Researcher: One lysine stands out at this site on our target, a DUF3850 domain-containing protein, with two aspartates and a phenylalanine of the starting nanobody gathered around it.

The target sequence is MPKIHDLKILPTYFDDVAKGRKTFELRFDDRGYFEGDLLLLREWENGTYTGRRVVVKVTYILKGFDGLKDGWVILSIKRVKGGLK

The starting nanobody is QVQLQESGGGLEQAGDSLRLSCAASGLTDSSFLMGWFRQAPGKEREFVAYISWRKGYTYYTNSVKGRFTISRDNAKNTVYLQMNSLKPEDTAVYYCARNDFGSYAESEAYYDYWGQGTQVTVSS

A model of the two together, with the target as the first chain:
Amino acid sequence: MPKIHDLKILPTYFDDVAKGRKTFELRFDDRGYFEGDLLLLREWENGTYTGRRVVVKVTYILKGFDGLKDGWVILSIKRVKGGLK
Amino acid sequence: QVQLQESGGGLEQAGDSLRLSCAASGLTDSSFLMGWFRQAPGKEREFVAYISWRKGYTYYTNSVKGRFTISRDNAKNTVYLQMNSLKPEDTAVYYCARNDFGSYAESEAYYDYWGQGTQVTVSS
Repeated sequence: MPKIHDLKILPTYFDDVAKGRKTFELRFDDRGYFEGDLLLLREWENGTYTGRRVVVKVTYILKGFDGLKDGWVILSIKRVKGGLK
Repeated sequence: QVQLQESGGGLEQAGDSLRLSCAASGLTDSSFLMGWFRQAPGKEREFVAYISWRKGYTYYTNSVKGRFTISRDNAKNTVYLQMNSLKPEDTAVYYCARNDFGSYAESEAYYDYWGQGTQVTVSS
């Protein structure tokens, strides 16, 4: 079963993901991200969730690449239809 | 609710060592980063080091590599900063902070919980 990862995201990046402009997430991977997993990106501003959220699917994972610090991954993401709130 | 309190600051001479502690409460998740930042008088707060809570990955700003060591004790919910070979330019208020985003770990904007700071002063 794909996992659902509950993650905070700042407003400016939330907007870019919601528009489909930002198609990746750079995260440290101690959670165990897997291709096919979902990210619930919840907008966080000034110490609280704003109530906006977007669901994206992890379509590819880049790790162990020159220029990435150990433990960091780039997750390619695609919005799930109906996943924007 | 996450609460962070730094301790161990003080007045030291150049070349001395000092160990800072950050007591944390409300740590319910295992997937976050803890960081140390510092702010010298008249300067912006700058990144010093972070440690990932679960796996213990560490990273340091260049000016402290080889001199400072970040560590944590999961059983005591405490983060440490061992500062060796102190220099006058290490003088600052040192802050402990927590990043639940898992991203942009050198940017203070991605740390959503902060301690109140502890003063470190290094004289020549």

Modeller: Every structure and binding outcome here comes from computation, with nothing measured. Numbering runs sequentially along each chain, without an antibody scheme, which makes that lysine target K8. All replacements are in the binder, and each trial is compared with the working design, the best so far.

Researcher: What comes of Y to W at position 59 with G to A at position 102?

Modeller: The modelled interaction stays about the same, so neither is kept. Either ring at 59, in CDR2, rests against target K69. In CDR3, alanine preserves glycine's backbone hydrogen bond with target F28, and its methyl group adds no contact.

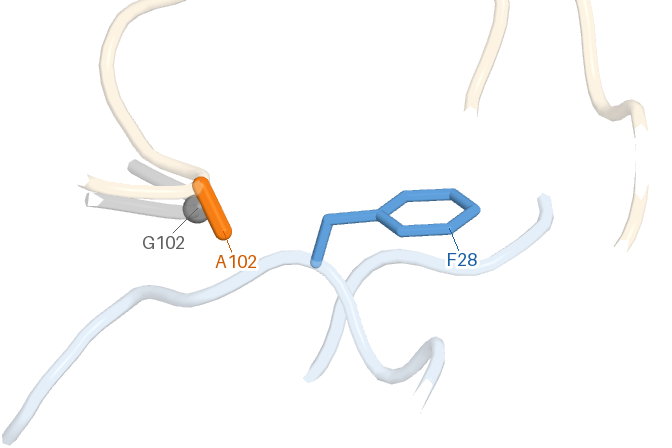
G to A at position 102 beside target F28, with the old residue gray, the new one orange and the target blue. Dashes in these pictures mark polar contacts in a single prediction; the discussion ignores those that don't recur across predictions.

Researcher: And G to D at position 102 alone?

Modeller: Predicted binding hardly moves, and the working design stands. Aspartate retains the backbone bond and adds a salt bridge to target R31. Binder L33 and Y110 lose contact with target W72 and Y13 respectively, which may offset that gain.

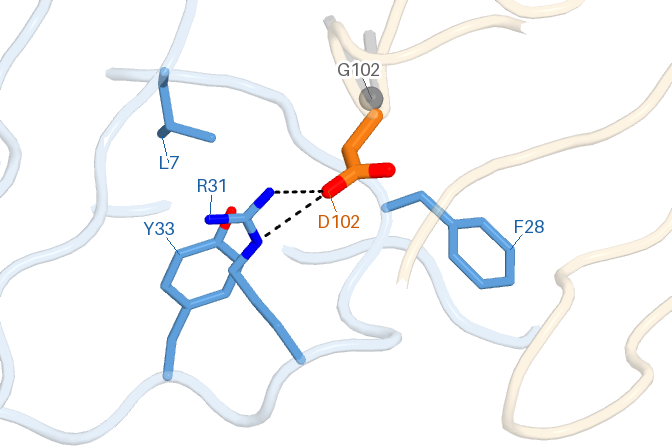
G to D at position 102, with target L7, F28, R31 and Y33.

Researcher: How about Y to F at position 50, D to E at position 100 and Y to F at position 110?

Modeller: Together they weaken the modelled interaction and are dropped. Binder Y50 loses the hydroxyl that can bond to target W72, the acid paired with target K8 grows longer, and the ring against target L10 and Y13 becomes less polar. The variant cannot be placed reliably, so its contacts and the responsible replacement are unknown.

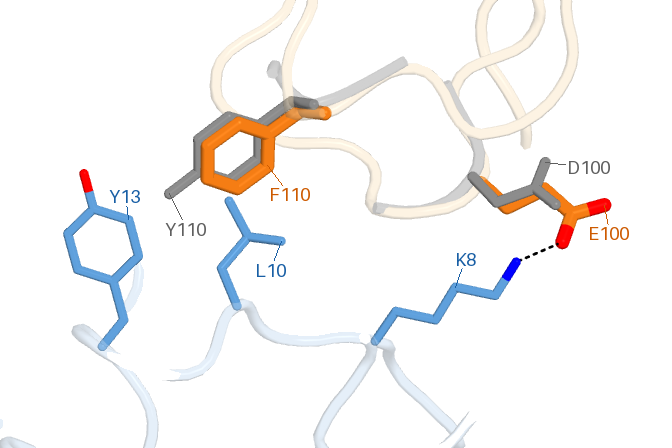
Y to F at position 110 and D to E at position 100, with target K8, L10 and Y13.

Researcher: What about F to T at position 101, G to D at position 102 and Y to F at position 110?

Modeller: The modelled interaction gets stronger, and all three CDR3 replacements enter the working design. Binder F101 lies against target K8, I9, L10 and W44, whereas the small, polar threonine stays on K8 and adds hydrogen bonds to its backbone and to target R27. Binder D102 pairs with target R31 and bonds to Y33. The ring at 110 now meets target K8, L10 and W44, perhaps using room vacated at 101. Since D102 alone changes little, the credit goes to the combination.

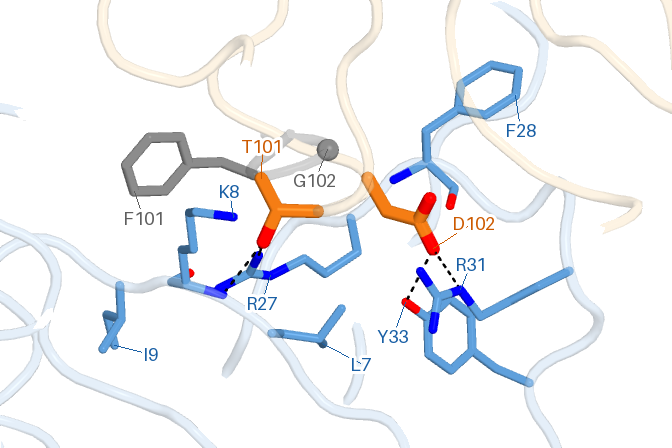
F to T at position 101 and G to D at position 102, with target K8, R27, F28, R31 and Y33.

Researcher: What does S to G at position 103 do?

Modeller: It strengthens predicted binding and is carried forward. Serine bonds to the backbone of target L26 and leans on R27, while glycine only grazes target R27 and W72. Those losses don't explain the gain, though glycine's flexible backbone may ease the loop's fit.

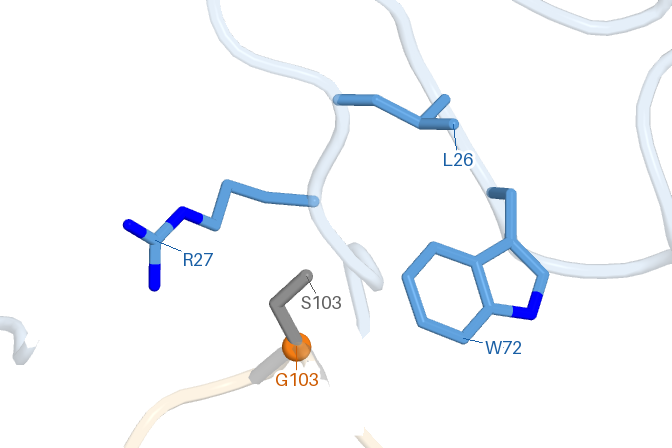
S to G at position 103, with target L26, R27 and W72.

Researcher: And S to I at position 31 with Y to R at position 104?

Modeller: The modelled interaction gets far weaker, so both are discarded. In CDR1, serine hydrogen-bonds to target D30 and the backbone of R31, but isoleucine lacks a hydroxyl and finds no lasting contact. Binder Y104 nestles against target I9, L10 and Y13 and bonds to the L10 backbone, whereas arginine merely brushes that hydrophobic patch. Either loss could matter.

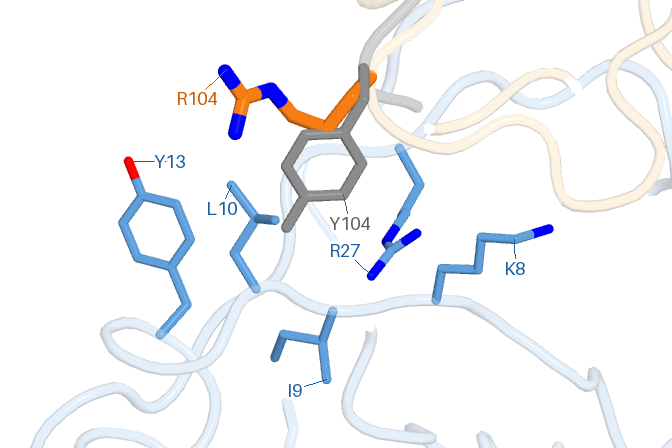
Y to R at position 104, with target I9, L10 and Y13.

Researcher: How does A to S at position 109 fare?

Modeller: Computed binding grows stronger, and serine joins the working design. Both residues make the same backbone hydrogen bond to target W44. Binder D102 regains contact with target R27, so the effect may be indirect, through the shape of CDR3.

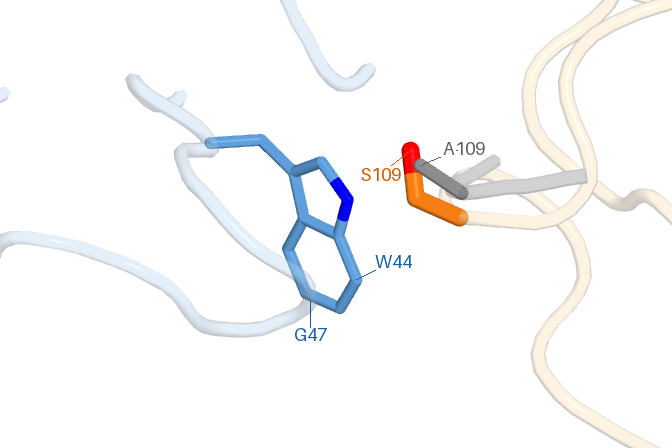
A to S at position 109, with target W44 and G47.

Researcher: What about W to R at position 53 with K to R at position 55?

Modeller: This CDR2 pair makes the predicted interaction much weaker and is not kept. Either residue at 53 only skims target D30. Arginine at 55 stays on D30 but lacks lysine's bond to the backbone of target D29. Farther away, binder D112 loses its salt bridge with target K8.

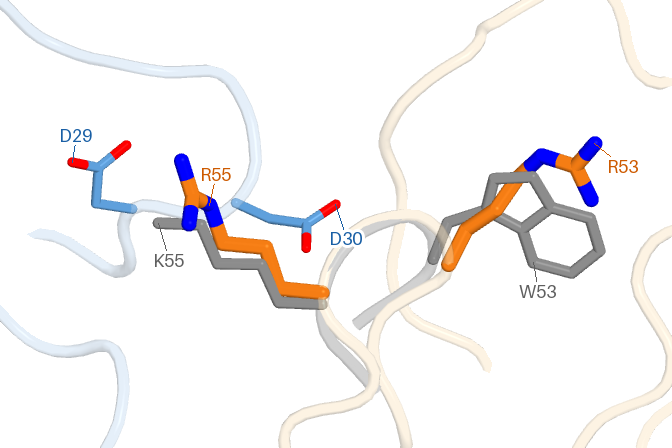
K to R at position 55 and W to R at position 53, with target D29 and D30.

Researcher: And Y to S at position 104?

Modeller: Modelled binding weakens sharply, so tyrosine stays. No dependable arrangement emerges for this variant. Serine has a hydroxyl too, but is probably too short to cover target I9, L10 and Y13 as the ring does.

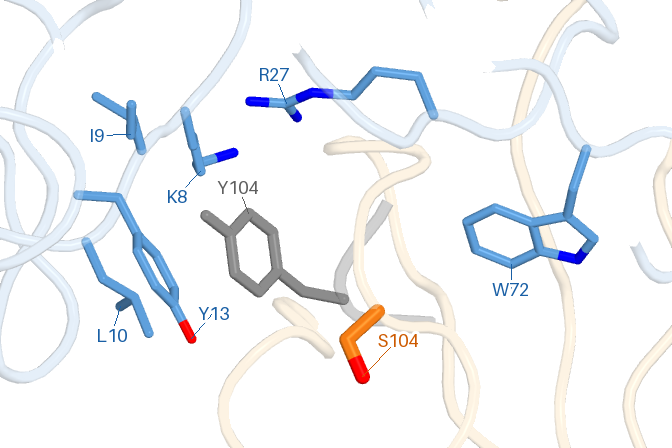
Y to S at position 104, with target I9, L10, Y13 and their neighbours.

Researcher: What does K to R at position 55 do by itself?

Modeller: It leaves the predicted interaction essentially level, and lysine remains. Here both long, basic residues bond to the backbone of target D29 and hold the same contacts with D30.

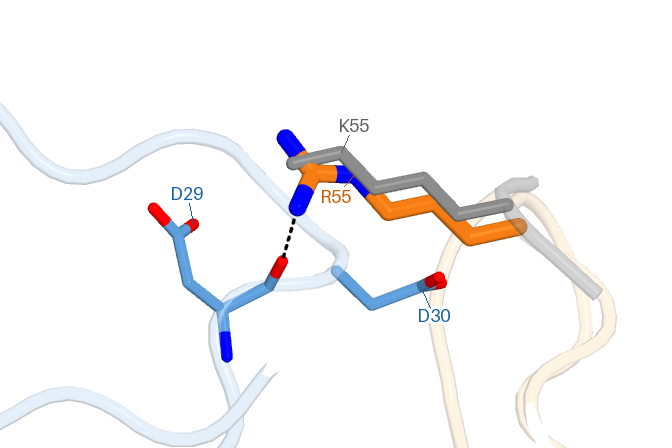
K to R at position 55, with target D29 and D30.

Researcher: And W to R at position 53 by itself?

Modeller: The modelled interaction becomes far weaker, and the working design is unchanged. Arginine, like tryptophan, scarcely reaches target D30, so local contacts offer no explanation. However, binder T101 loses its hold on target K8 and bonds to target R31, suggesting that CDR3 sits differently.

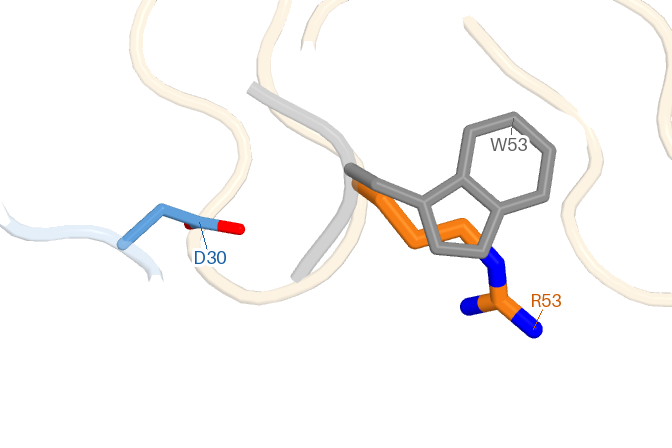
W to R at position 53 beside target D30.

Researcher: How about S to N at position 30, D to Y at position 100 and Y to R at position 104?

Modeller: Predicted binding is much weaker, and none is retained. Asparagine at 30 just brushes target D30, where serine has no stable contact. Tyrosine at 100 gives up a backbone bond to target R31 and hardly meets K8. Arginine at 104 bonds to target Y13 but loses the ring's packing. That fits the other trials at 104, although this one cannot isolate the cause.

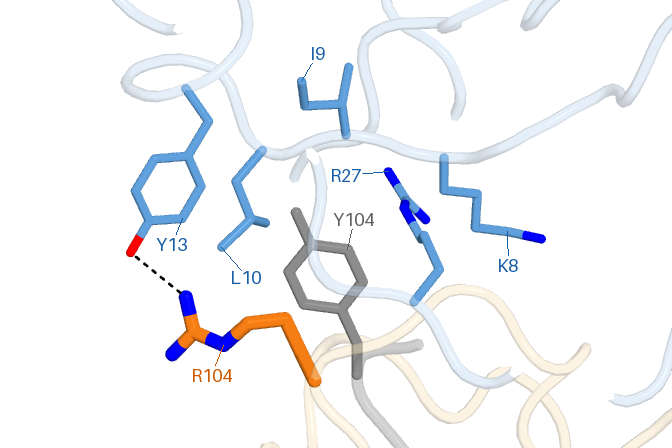
Y to R at position 104, with target K8, I9, L10, Y13 and R27.

Researcher: What comes of W to R at position 53 with E to A at position 108?

Modeller: The modelled interaction gets stronger, and both enter the working design. Position 53 still only skims target D30, and neither residue at 108 has a lasting target contact, so the contacts don't explain it. Because R53 alone is strongly disfavored, removing the glutamate makes the difference in this setting, but the effect of A108 without R53 is unknown.

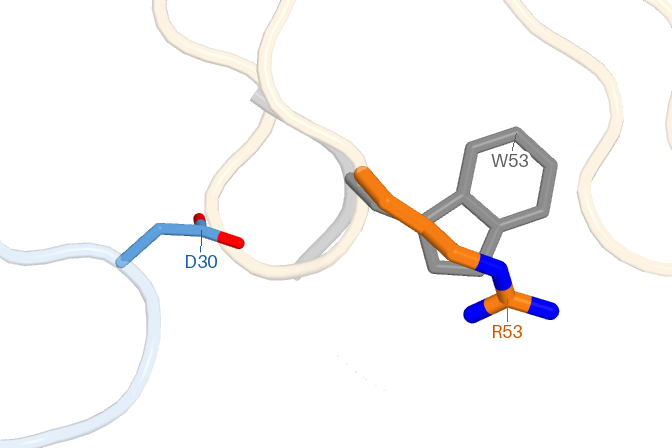
W to R at position 53, shown with target D30.

Researcher: And Y to M at position 104?

Modeller: Computed binding gets far weaker, so methionine is rejected. It makes only glancing contact with target L10, losing tyrosine's packing and its hydrogen bond to the target backbone. Hydrophobic character alone seems insufficient here.

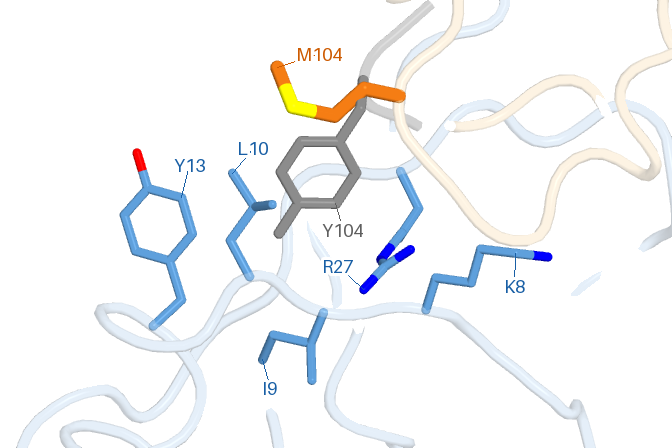
Y to M at position 104, with target I9, L10 and Y13.

Researcher: What about K to R at position 55, T to Y at position 101 and F to L at position 110?

Modeller: They greatly weaken the modelled interaction and are set aside. Tyrosine at 101 lies against target K8 and I9 but lacks threonine's side-chain hydrogen bonds. Leucine only grazes target L10 and W44, where phenylalanine covers both along with K8 and I9. Arginine at 55 loses the bond to target D29, but it is neutral alone in an earlier design, making the CDR3 replacements likelier causes.

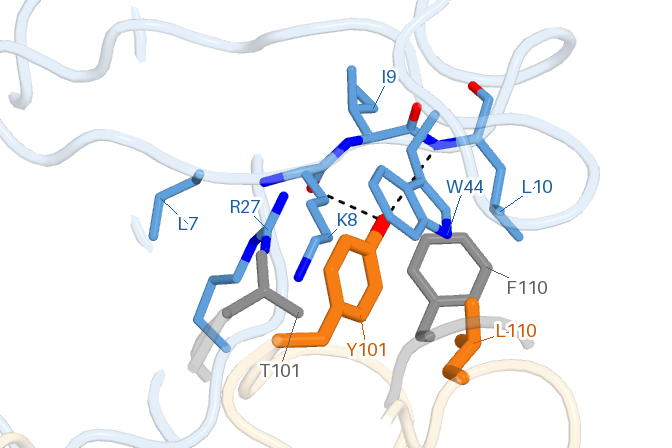
T to Y at position 101 and F to L at position 110, with target K8, I9, L10, R27 and W44.

Researcher: How does D to N at position 102 fare?

Modeller: The predicted interaction ends up far weaker, and aspartate stays. Asparagine is similar in size but uncharged. It loses the salt bridge to target R31 and the bonds to Y33 and the F28 backbone, meeting target L7 and R27 instead. The charge probably helps anchor this version of the loop.

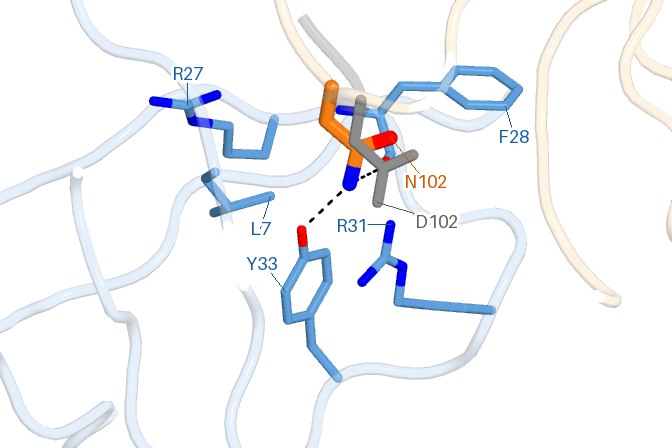
D to N at position 102, with target L7, R27, F28, R31 and Y33.

Researcher: And G to E at position 56 with F to E at position 110?

Modeller: Modelled binding is much weaker, and neither is adopted. The variant's placement is uncertain, so any reason rests on the old contacts. One glutamate would sit near the like-charged target D30, and the other would put a charge against the nonpolar target I9, L10 and W44.

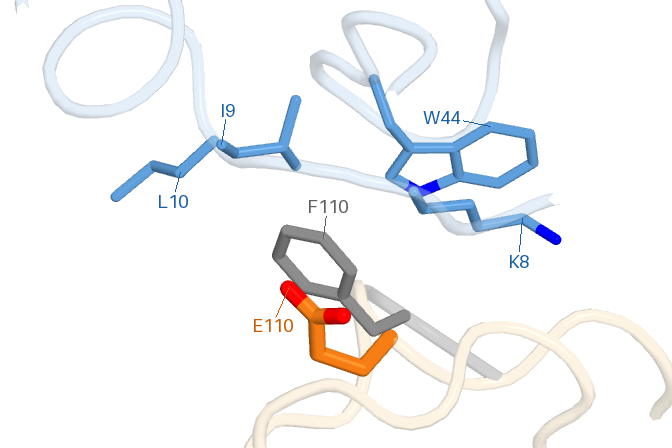
F to E at position 110, laid onto the working design's pose, with target K8, I9, L10 and W44.

Researcher: Which design comes out best overall?

Modeller: The one carrying R53, T101, D102, G103, A108, S109 and F110. Its modelled interaction is far stronger than the starting nanobody's, and its interface is predicted with confidence.

Its sequence is QVQLQESGGGLEQAGDSLRLSCAASGLTDSSFLMGWFRQAPGKEREFVAYISRRKGYTYYTNSVKGRFTISRDNAKNTVYLQMNSLKPEDTAVYYCARNDTDGYAESASFYDYWGQGTQVTVSS

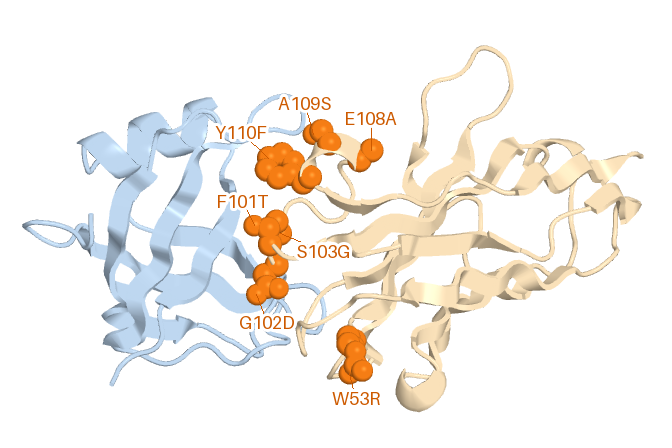
The whole final complex, with the target pale blue, the binder pale orange and side chains that differ from the start as orange spheres.

Researcher: So what does this target want from a binder?

Modeller: The predictions favor a CDR3 that combines polar anchors with aromatic packing. That means a small hydroxyl-bearing threonine at 101 for target K8 and R27, a negative aspartate at 102 for target R31 and Y33, tyrosine at 104 against target I9, L10 and Y13, and phenylalanine at 110 against target L10 and W44. Glycine at 103 and serine at 109 are also favored, possibly for loop shape.

Around that core, binder S31, S52, R54 and K55 hydrogen-bond to the target loop from D29 to R31, and binder D100 and D112 pair with target K8. Arginine at 53 is favored only alongside alanine at 108. The predictions argue against removing the ring at 104 or swapping the acid at 102 for its amide. Less certainly, since these come in combinations, they disfavor a bulky residue at 101, leucine or glutamate at 110, and a nonpolar residue at 31.